# Design review of a thioredoxin minibinder

The target was a thioredoxin from the Terrabacteria group.

Target sequence: MVPVTDAELAAALDTGHLVLLDLWAPWCAPCRQVAPVLVSLANRYAGRVKVVKVDVDQNPRTATQFDARSIPTLVLLHRGTTVRTIVGAQPEPVLAGAIDAALASAH

Starting binder sequence: MLEKLKRKNKEVLKEFKKVLAENKLPPESDVEIFERFYDIAVDLFFEALDEVPNIEKNKKLRRELHDALDDVQAKMWKAFDKRWNERQ

All structures, and all verdicts on whether a swap helped, hurt or preserved binding, were computed rather than measured.

## Helix 3 and the salt bridge to target R84

Round 1 made A74F+K78V in helix 3 of the binder, where neither original residue had a lasting contact with the target. The predicted outcome for target engagement was an improvement, and the variant became the baseline. F74 lay against target Q33, while V78 stayed out of contact. The larger ring plausibly covered surface that alanine could not reach, but the swaps came together, so neither could be given the credit alone.

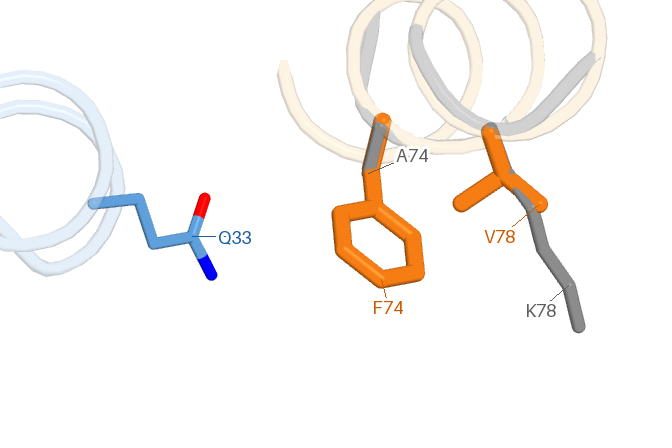
A74F+K78V is shown near target Q33, with old side chains in gray, new ones in orange and target residues in blue. Only one of the repeated predictions is pictured each time, with dashes for its possible hydrogen bonds; the description keeps to bonds found in a majority of the models.

Round 2 tried Q73N, shortening a glutamine that rested on target A89 and hydrogen-bonded to its backbone. Compared with the baseline, the swap was predicted to reduce affinity, and it was dropped. N73 kept the hydrogen bond but no longer fitted closely against A89. Since both residues carry an amide, the missing methylene and the contact it allowed were the likely cost.

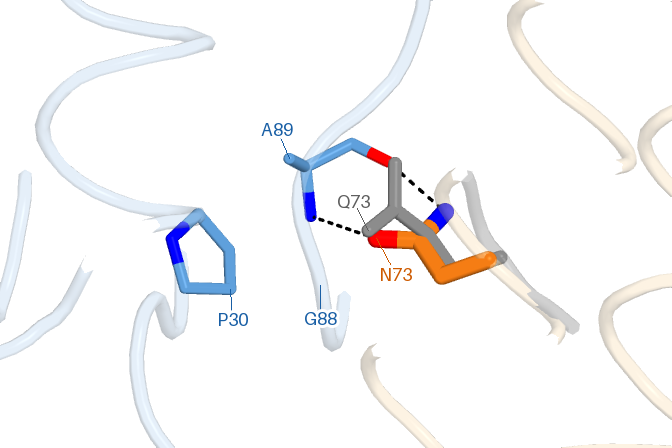
Q73N is shown with target P30, G88 and A89.

Round 3 made E35D in helix 2, where the glutamate formed a salt bridge with target R84 and leaned on target V94. Modelled in complex with the target, the variant appeared to be a much weaker binder, so E35 stayed. D35 retained the salt bridge but lost the V94 contact. Elsewhere, binder Y38 gained hydrogen bonds to the backbone of target G88 and A89, while binder Q73 gained one to the backbone of target V87 and eased away from A89. The shorter side chain may have held its charge in a less favorable place near the nonpolar V94.

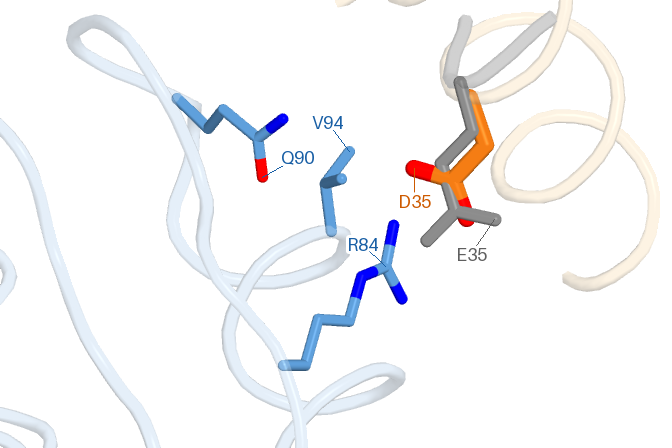
E35D is shown with target R84, Q90 and V94.

Round 4 introduced H66Q in helix 3, replacing a histidine that both hydrogen-bonded to target S70 and sat against it. The swap increased the computed affinity and joined the baseline. Q66 kept the hydrogen bond without the ring's close contact, and binder Y38 and Q73 rearranged as they had in round 3. That rearrangement had now accompanied both a loss and a gain, so it was an incomplete explanation. A flexible amide may simply have suited the small, polar serine better than a rigid ring did.

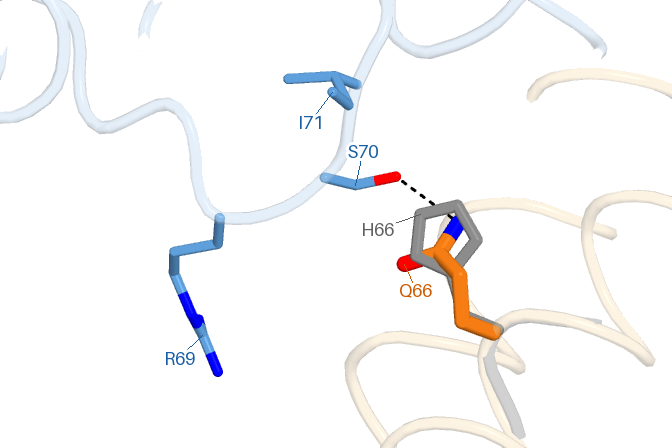
H66Q is shown with target R69, S70 and I71.

## The target's P91 patch and G88 loop

Round 5 combined L69M+F80I in helix 3. Binder L69 only grazed target S70, whereas F80 covered the nonpolar patch of target P91, P93 and V94. Predicted binding went sharply downward, and the pair was discarded. The variant could not be placed on the target with confidence, leaving no new contacts to interpret. Trading a broad, flat ring for a branched side chain may have spoiled the fit over the prolines, although a contribution from M69 could not be excluded.

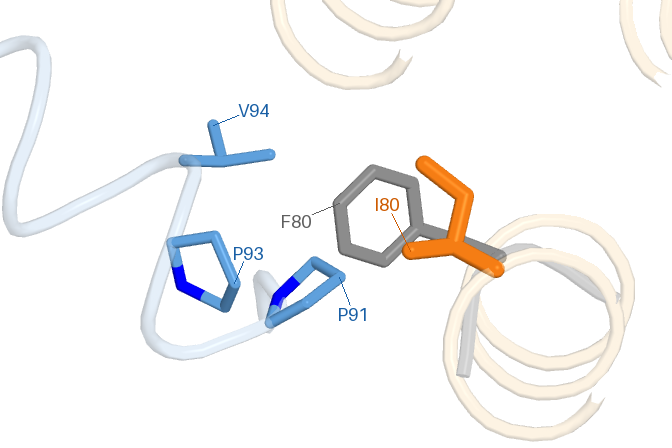
F80I is shown with target P91, P93 and V94.

Round 6 tested D71E, at a helix 3 position with no persistent target contact. Per the model, the swap probably left recognition of the target intact, and the baseline kept D71. The glutamate found no partner on the target either. A neutral result made sense for a change that conserved charge away from the contact surface.

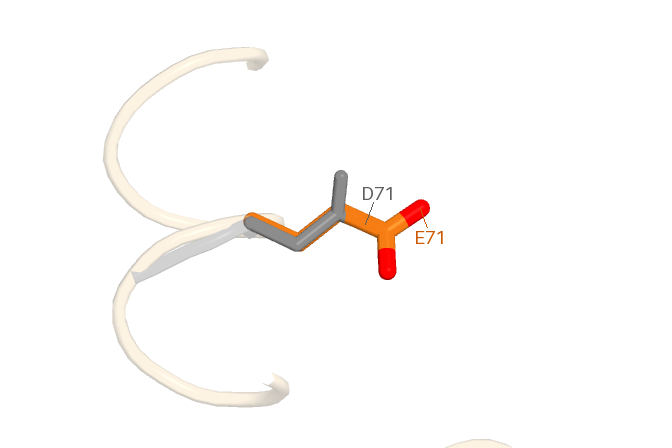
D71E is shown with no target residue near enough to be drawn.

Round 7 made Y38A in helix 2. The tyrosine had hydrogen-bonded to the backbone of target V87, G88 and A89 and had lain against V87, G88 and Q90. The computed result for target engagement was a gain, and A38 was carried forward. The alanine only brushed target Q90, and binder F46 lost its contact with target V87. The contacts did not explain the gain. One possibility was that fitting a bulky ring and its hydroxyl against this loop had cost more in crowding or lost hydration than the interactions repaid.

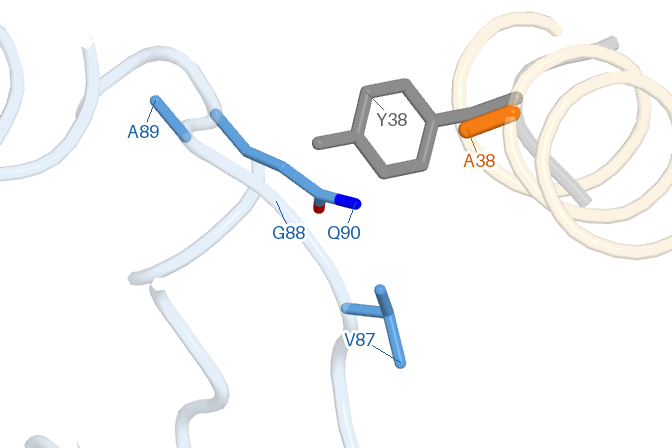
Y38A is shown with target V87, G88, A89 and Q90.

Round 8 tried Q73L on a glutamine that by then hydrogen-bonded to the backbone of target V87. Relative to the baseline, the swap was predicted to preserve affinity, and it was not adopted. Leucine could not form that bond but settled against target G88, while binder F46 picked up a contact with target S70. Nonpolar contact may have compensated for the polar one. Together with Q73N, tested on an earlier baseline, this suggested that reach or nonpolar surface mattered more here than the amide.

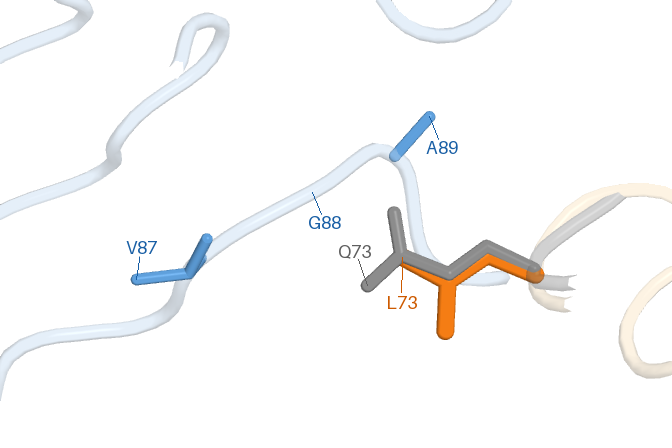
Q73L is shown with target V87, G88 and A89.

Round 9 made L69S, removing the leucine that skimmed target S70. Introducing the serine left the modelled affinity about the same, and the baseline retained L69. Binder S69 had no stable target contact. Binder E35 came to rest on target V94 and binder F46 on target S70, while Q73 lost its hydrogen bond to the target V87 backbone. Position 69 therefore seemed to contribute little, which made F80I the likelier culprit in round 5, though methionine was never tested alone.

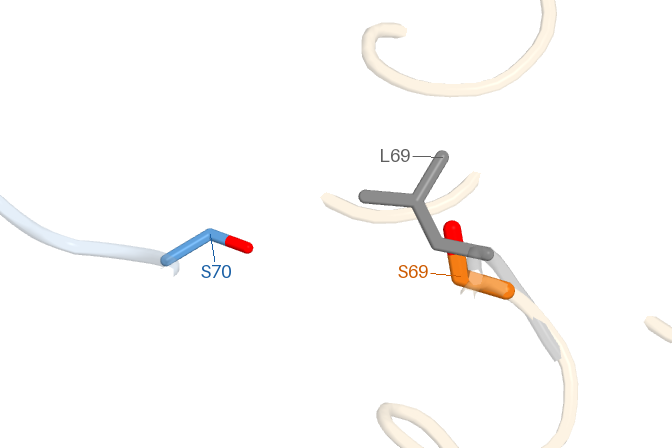
L69S is shown with target S70.

## The surface around target V94

Round 10 tested F34H in helix 2, where the phenylalanine nestled against target Q90, P91 and V94. Predicted binding moved in neither direction, and F34 remained. The histidine touched the same target residues. A smaller, more polar ring apparently sufficed, suggesting that a flat shape counted for more at this position than strong hydrophobicity.

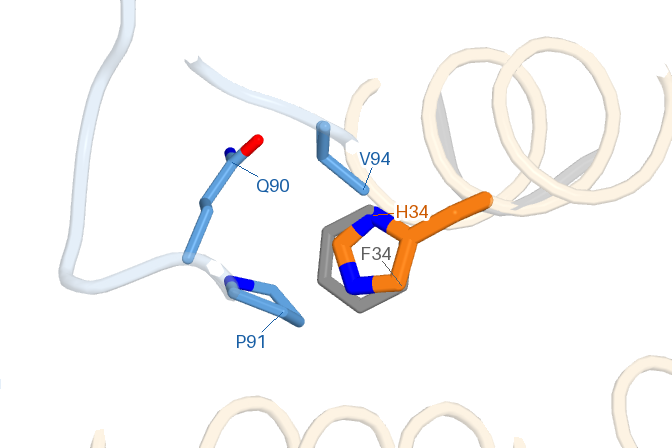
F34H is shown with target Q90, P91 and V94.

Round 11 made F80W, enlarging the ring that sat over target P91, P93 and V94. According to the model, this probably impaired recognition of the target, and the swap was rejected. Tryptophan reached the same residues, but binder V31 lost its contact with target P93. The wider ring may have disturbed the way the binder's helices shared this patch.

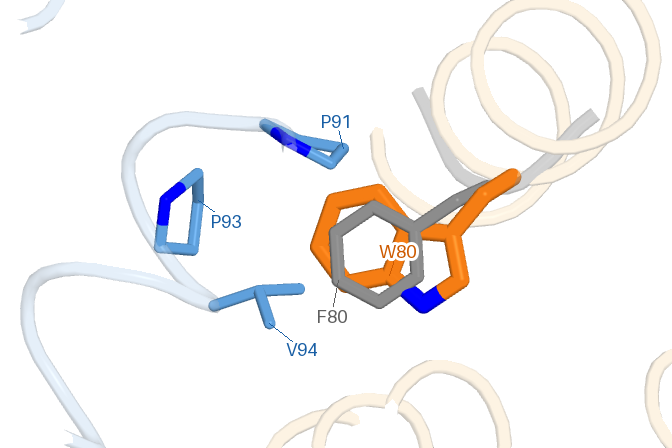
F80W is shown with target P91, P93 and V94.

Round 12 tried E35N, on a baseline in which the glutamate's contact was its salt bridge with target R84. The predicted outcome for engagement was essentially no change, and E35 was kept. The asparagine made only glancing contact with target R84, Q90 and V94, so the salt bridge appeared dispensable. Because asparagine is about as short as aspartate, length alone seemed unlikely to explain round 3. A poorly placed charge fitted both results, although the baseline had changed between them.

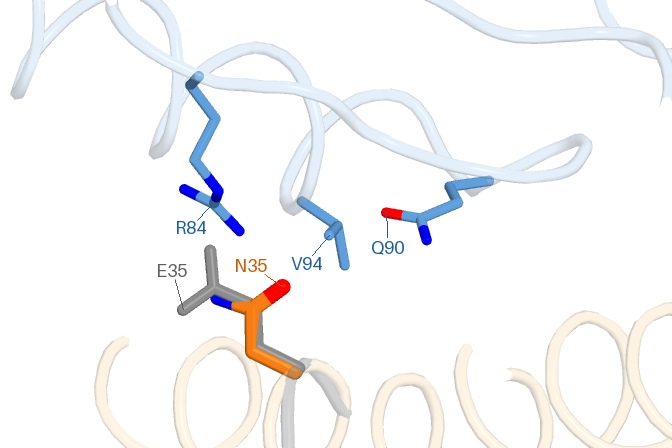
E35N is shown with target R84, Q90 and V94.

## The rim of helix 3 and the nonpolar contacts

Round 13 made R63Q in helix 3, where the arginine lay just within reach of target W27. Against the baseline, affinity was predicted to hold steady, and the swap was not taken up. The glutamine made no sustained contact with the target. Arginine can stack favorably on tryptophan, but this marginal encounter seemed to have supplied little.

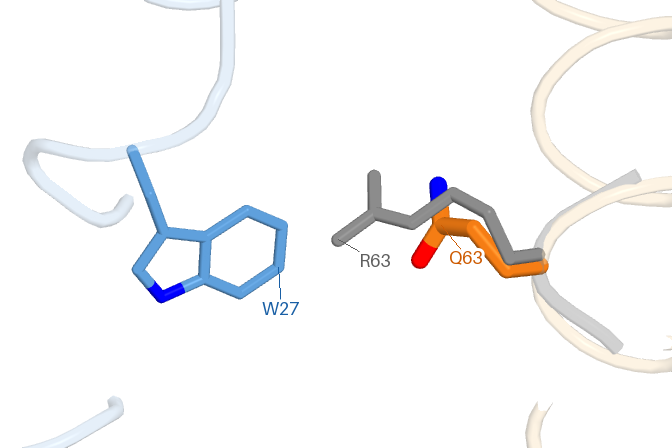
R63Q is shown with target W27.

Round 14 tested D81E, lengthening a helix 3 aspartate that lightly touched target P91. In the modelled complex, the variant seemed no different as a binder, so D81 stayed. The glutamate's contact with P91 was just as faint. Extra length probably offered little because a proline side chain gives a carboxylate no polar partner.

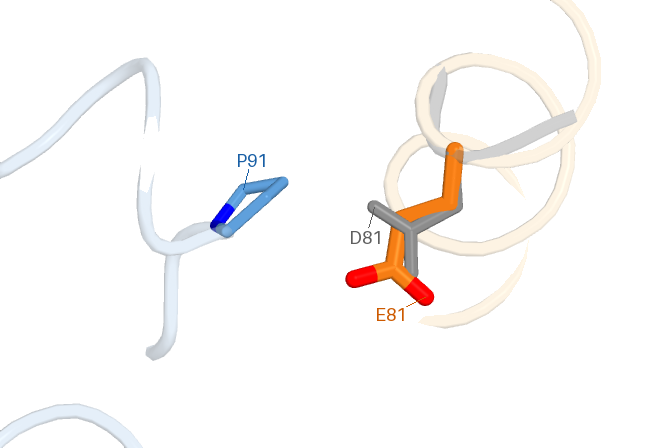
D81E is shown with target P91.

Round 15 paired F34M+V42M in helix 2. F34 had rested on target Q90, P91 and V94, and V42 on target V87. Introducing the methionines greatly decreased the predicted affinity, and neither was kept. M34 held on to P91 and V94 but lost Q90, M42 still met V87, and binder Q73 lost its hydrogen bond to the target V87 backbone. That bond had been lost harmlessly in rounds 8 and 9. The missing ring at 34 and the added length at 42 were therefore likelier causes, but their effects could not be separated.

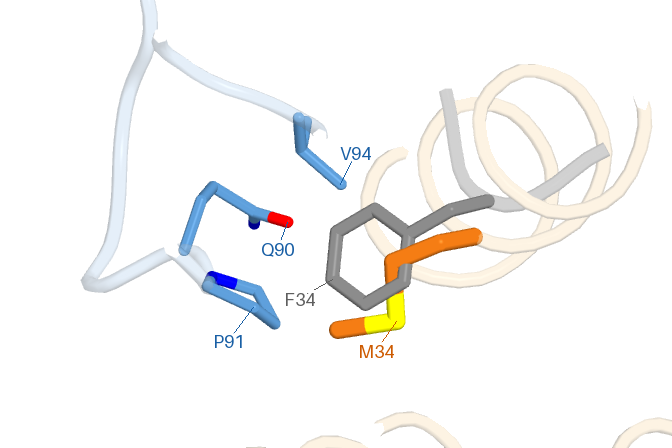
F34M is shown with target Q90, P91 and V94.

Round 16 made F80Y, adding a hydroxyl to the ring that covered target P91, P93 and V94. Computed binding fell steeply, and the baseline kept F80. Tyrosine touched the same residues, so the contacts alone did not account for the loss. The hydroxyl may have been forced into nonpolar surroundings or, like the extra bulk of tryptophan, exceeded the available room.

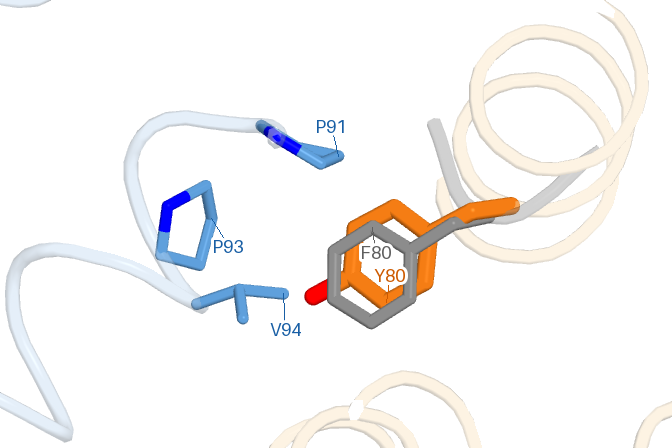
F80Y is shown with target P91, P93 and V94.

## The whole interface

The best design carried Y38A+H66Q+A74F+K78V, from rounds 1, 4 and 7. It was predicted to bind far better than the starting design, and its interface was modelled with confidence.

Final binder sequence: MLEKLKRKNKEVLKEFKKVLAENKLPPESDVEIFERFADIAVDLFFEALDEVPNIEKNKKLRRELQDALDDVQFKMWVAFDKRWNERQ

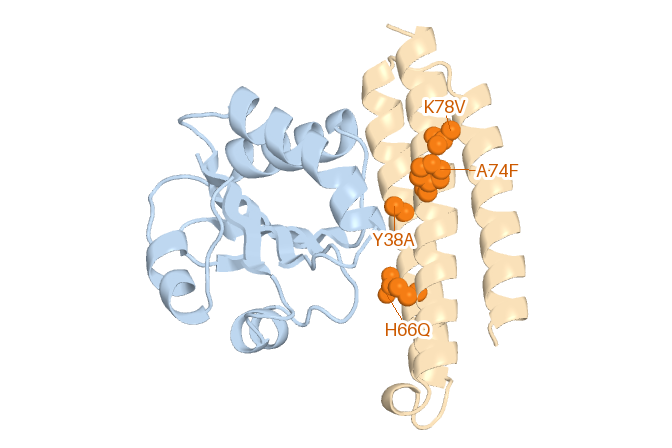
The whole final complex is shown with the target in pale blue, the binder in pale orange and the side chains that differ from the start as orange spheres.

The predictions favored a binder that covered the target's P91, P93 and V94 patch with closely fitted nonpolar side chains, supplied here by V31, F34, F80 and W84. Position 80 looked especially selective: phenylalanine beat tryptophan plainly and tyrosine by a wide margin, and the pair containing isoleucine fared badly. Position 34 accepted either phenylalanine or histidine. Binder W77 spanned target Q33, V34, V37, A89, Q90 and P91 and looked central, but like V31 and W84 it was never swapped, so its importance rested on the structure alone.

Around that core, the predictions preferred a small alanine to tyrosine at binder position 38 and glutamine to histidine at 66, opposite target S70. Position 73 accommodated glutamine or leucine, and F74 beside target Q33 was favored in company with V78. Binder V42 met target V87, binder D70 met target P30, and binder F46, D50 and R62 engaged target R69 through close contact, a salt bridge and a backbone hydrogen bond, respectively. None of these last positions was tested alone.

The swaps tried singly at binder positions 63, 69, 71 and 81 made little predicted difference, and position 35 tolerated a neutral amide in place of glutamate. The predictions argued against aspartate at 35, asparagine at 73, methionines at 34 and 42 together, and a larger or more polar ring at 80.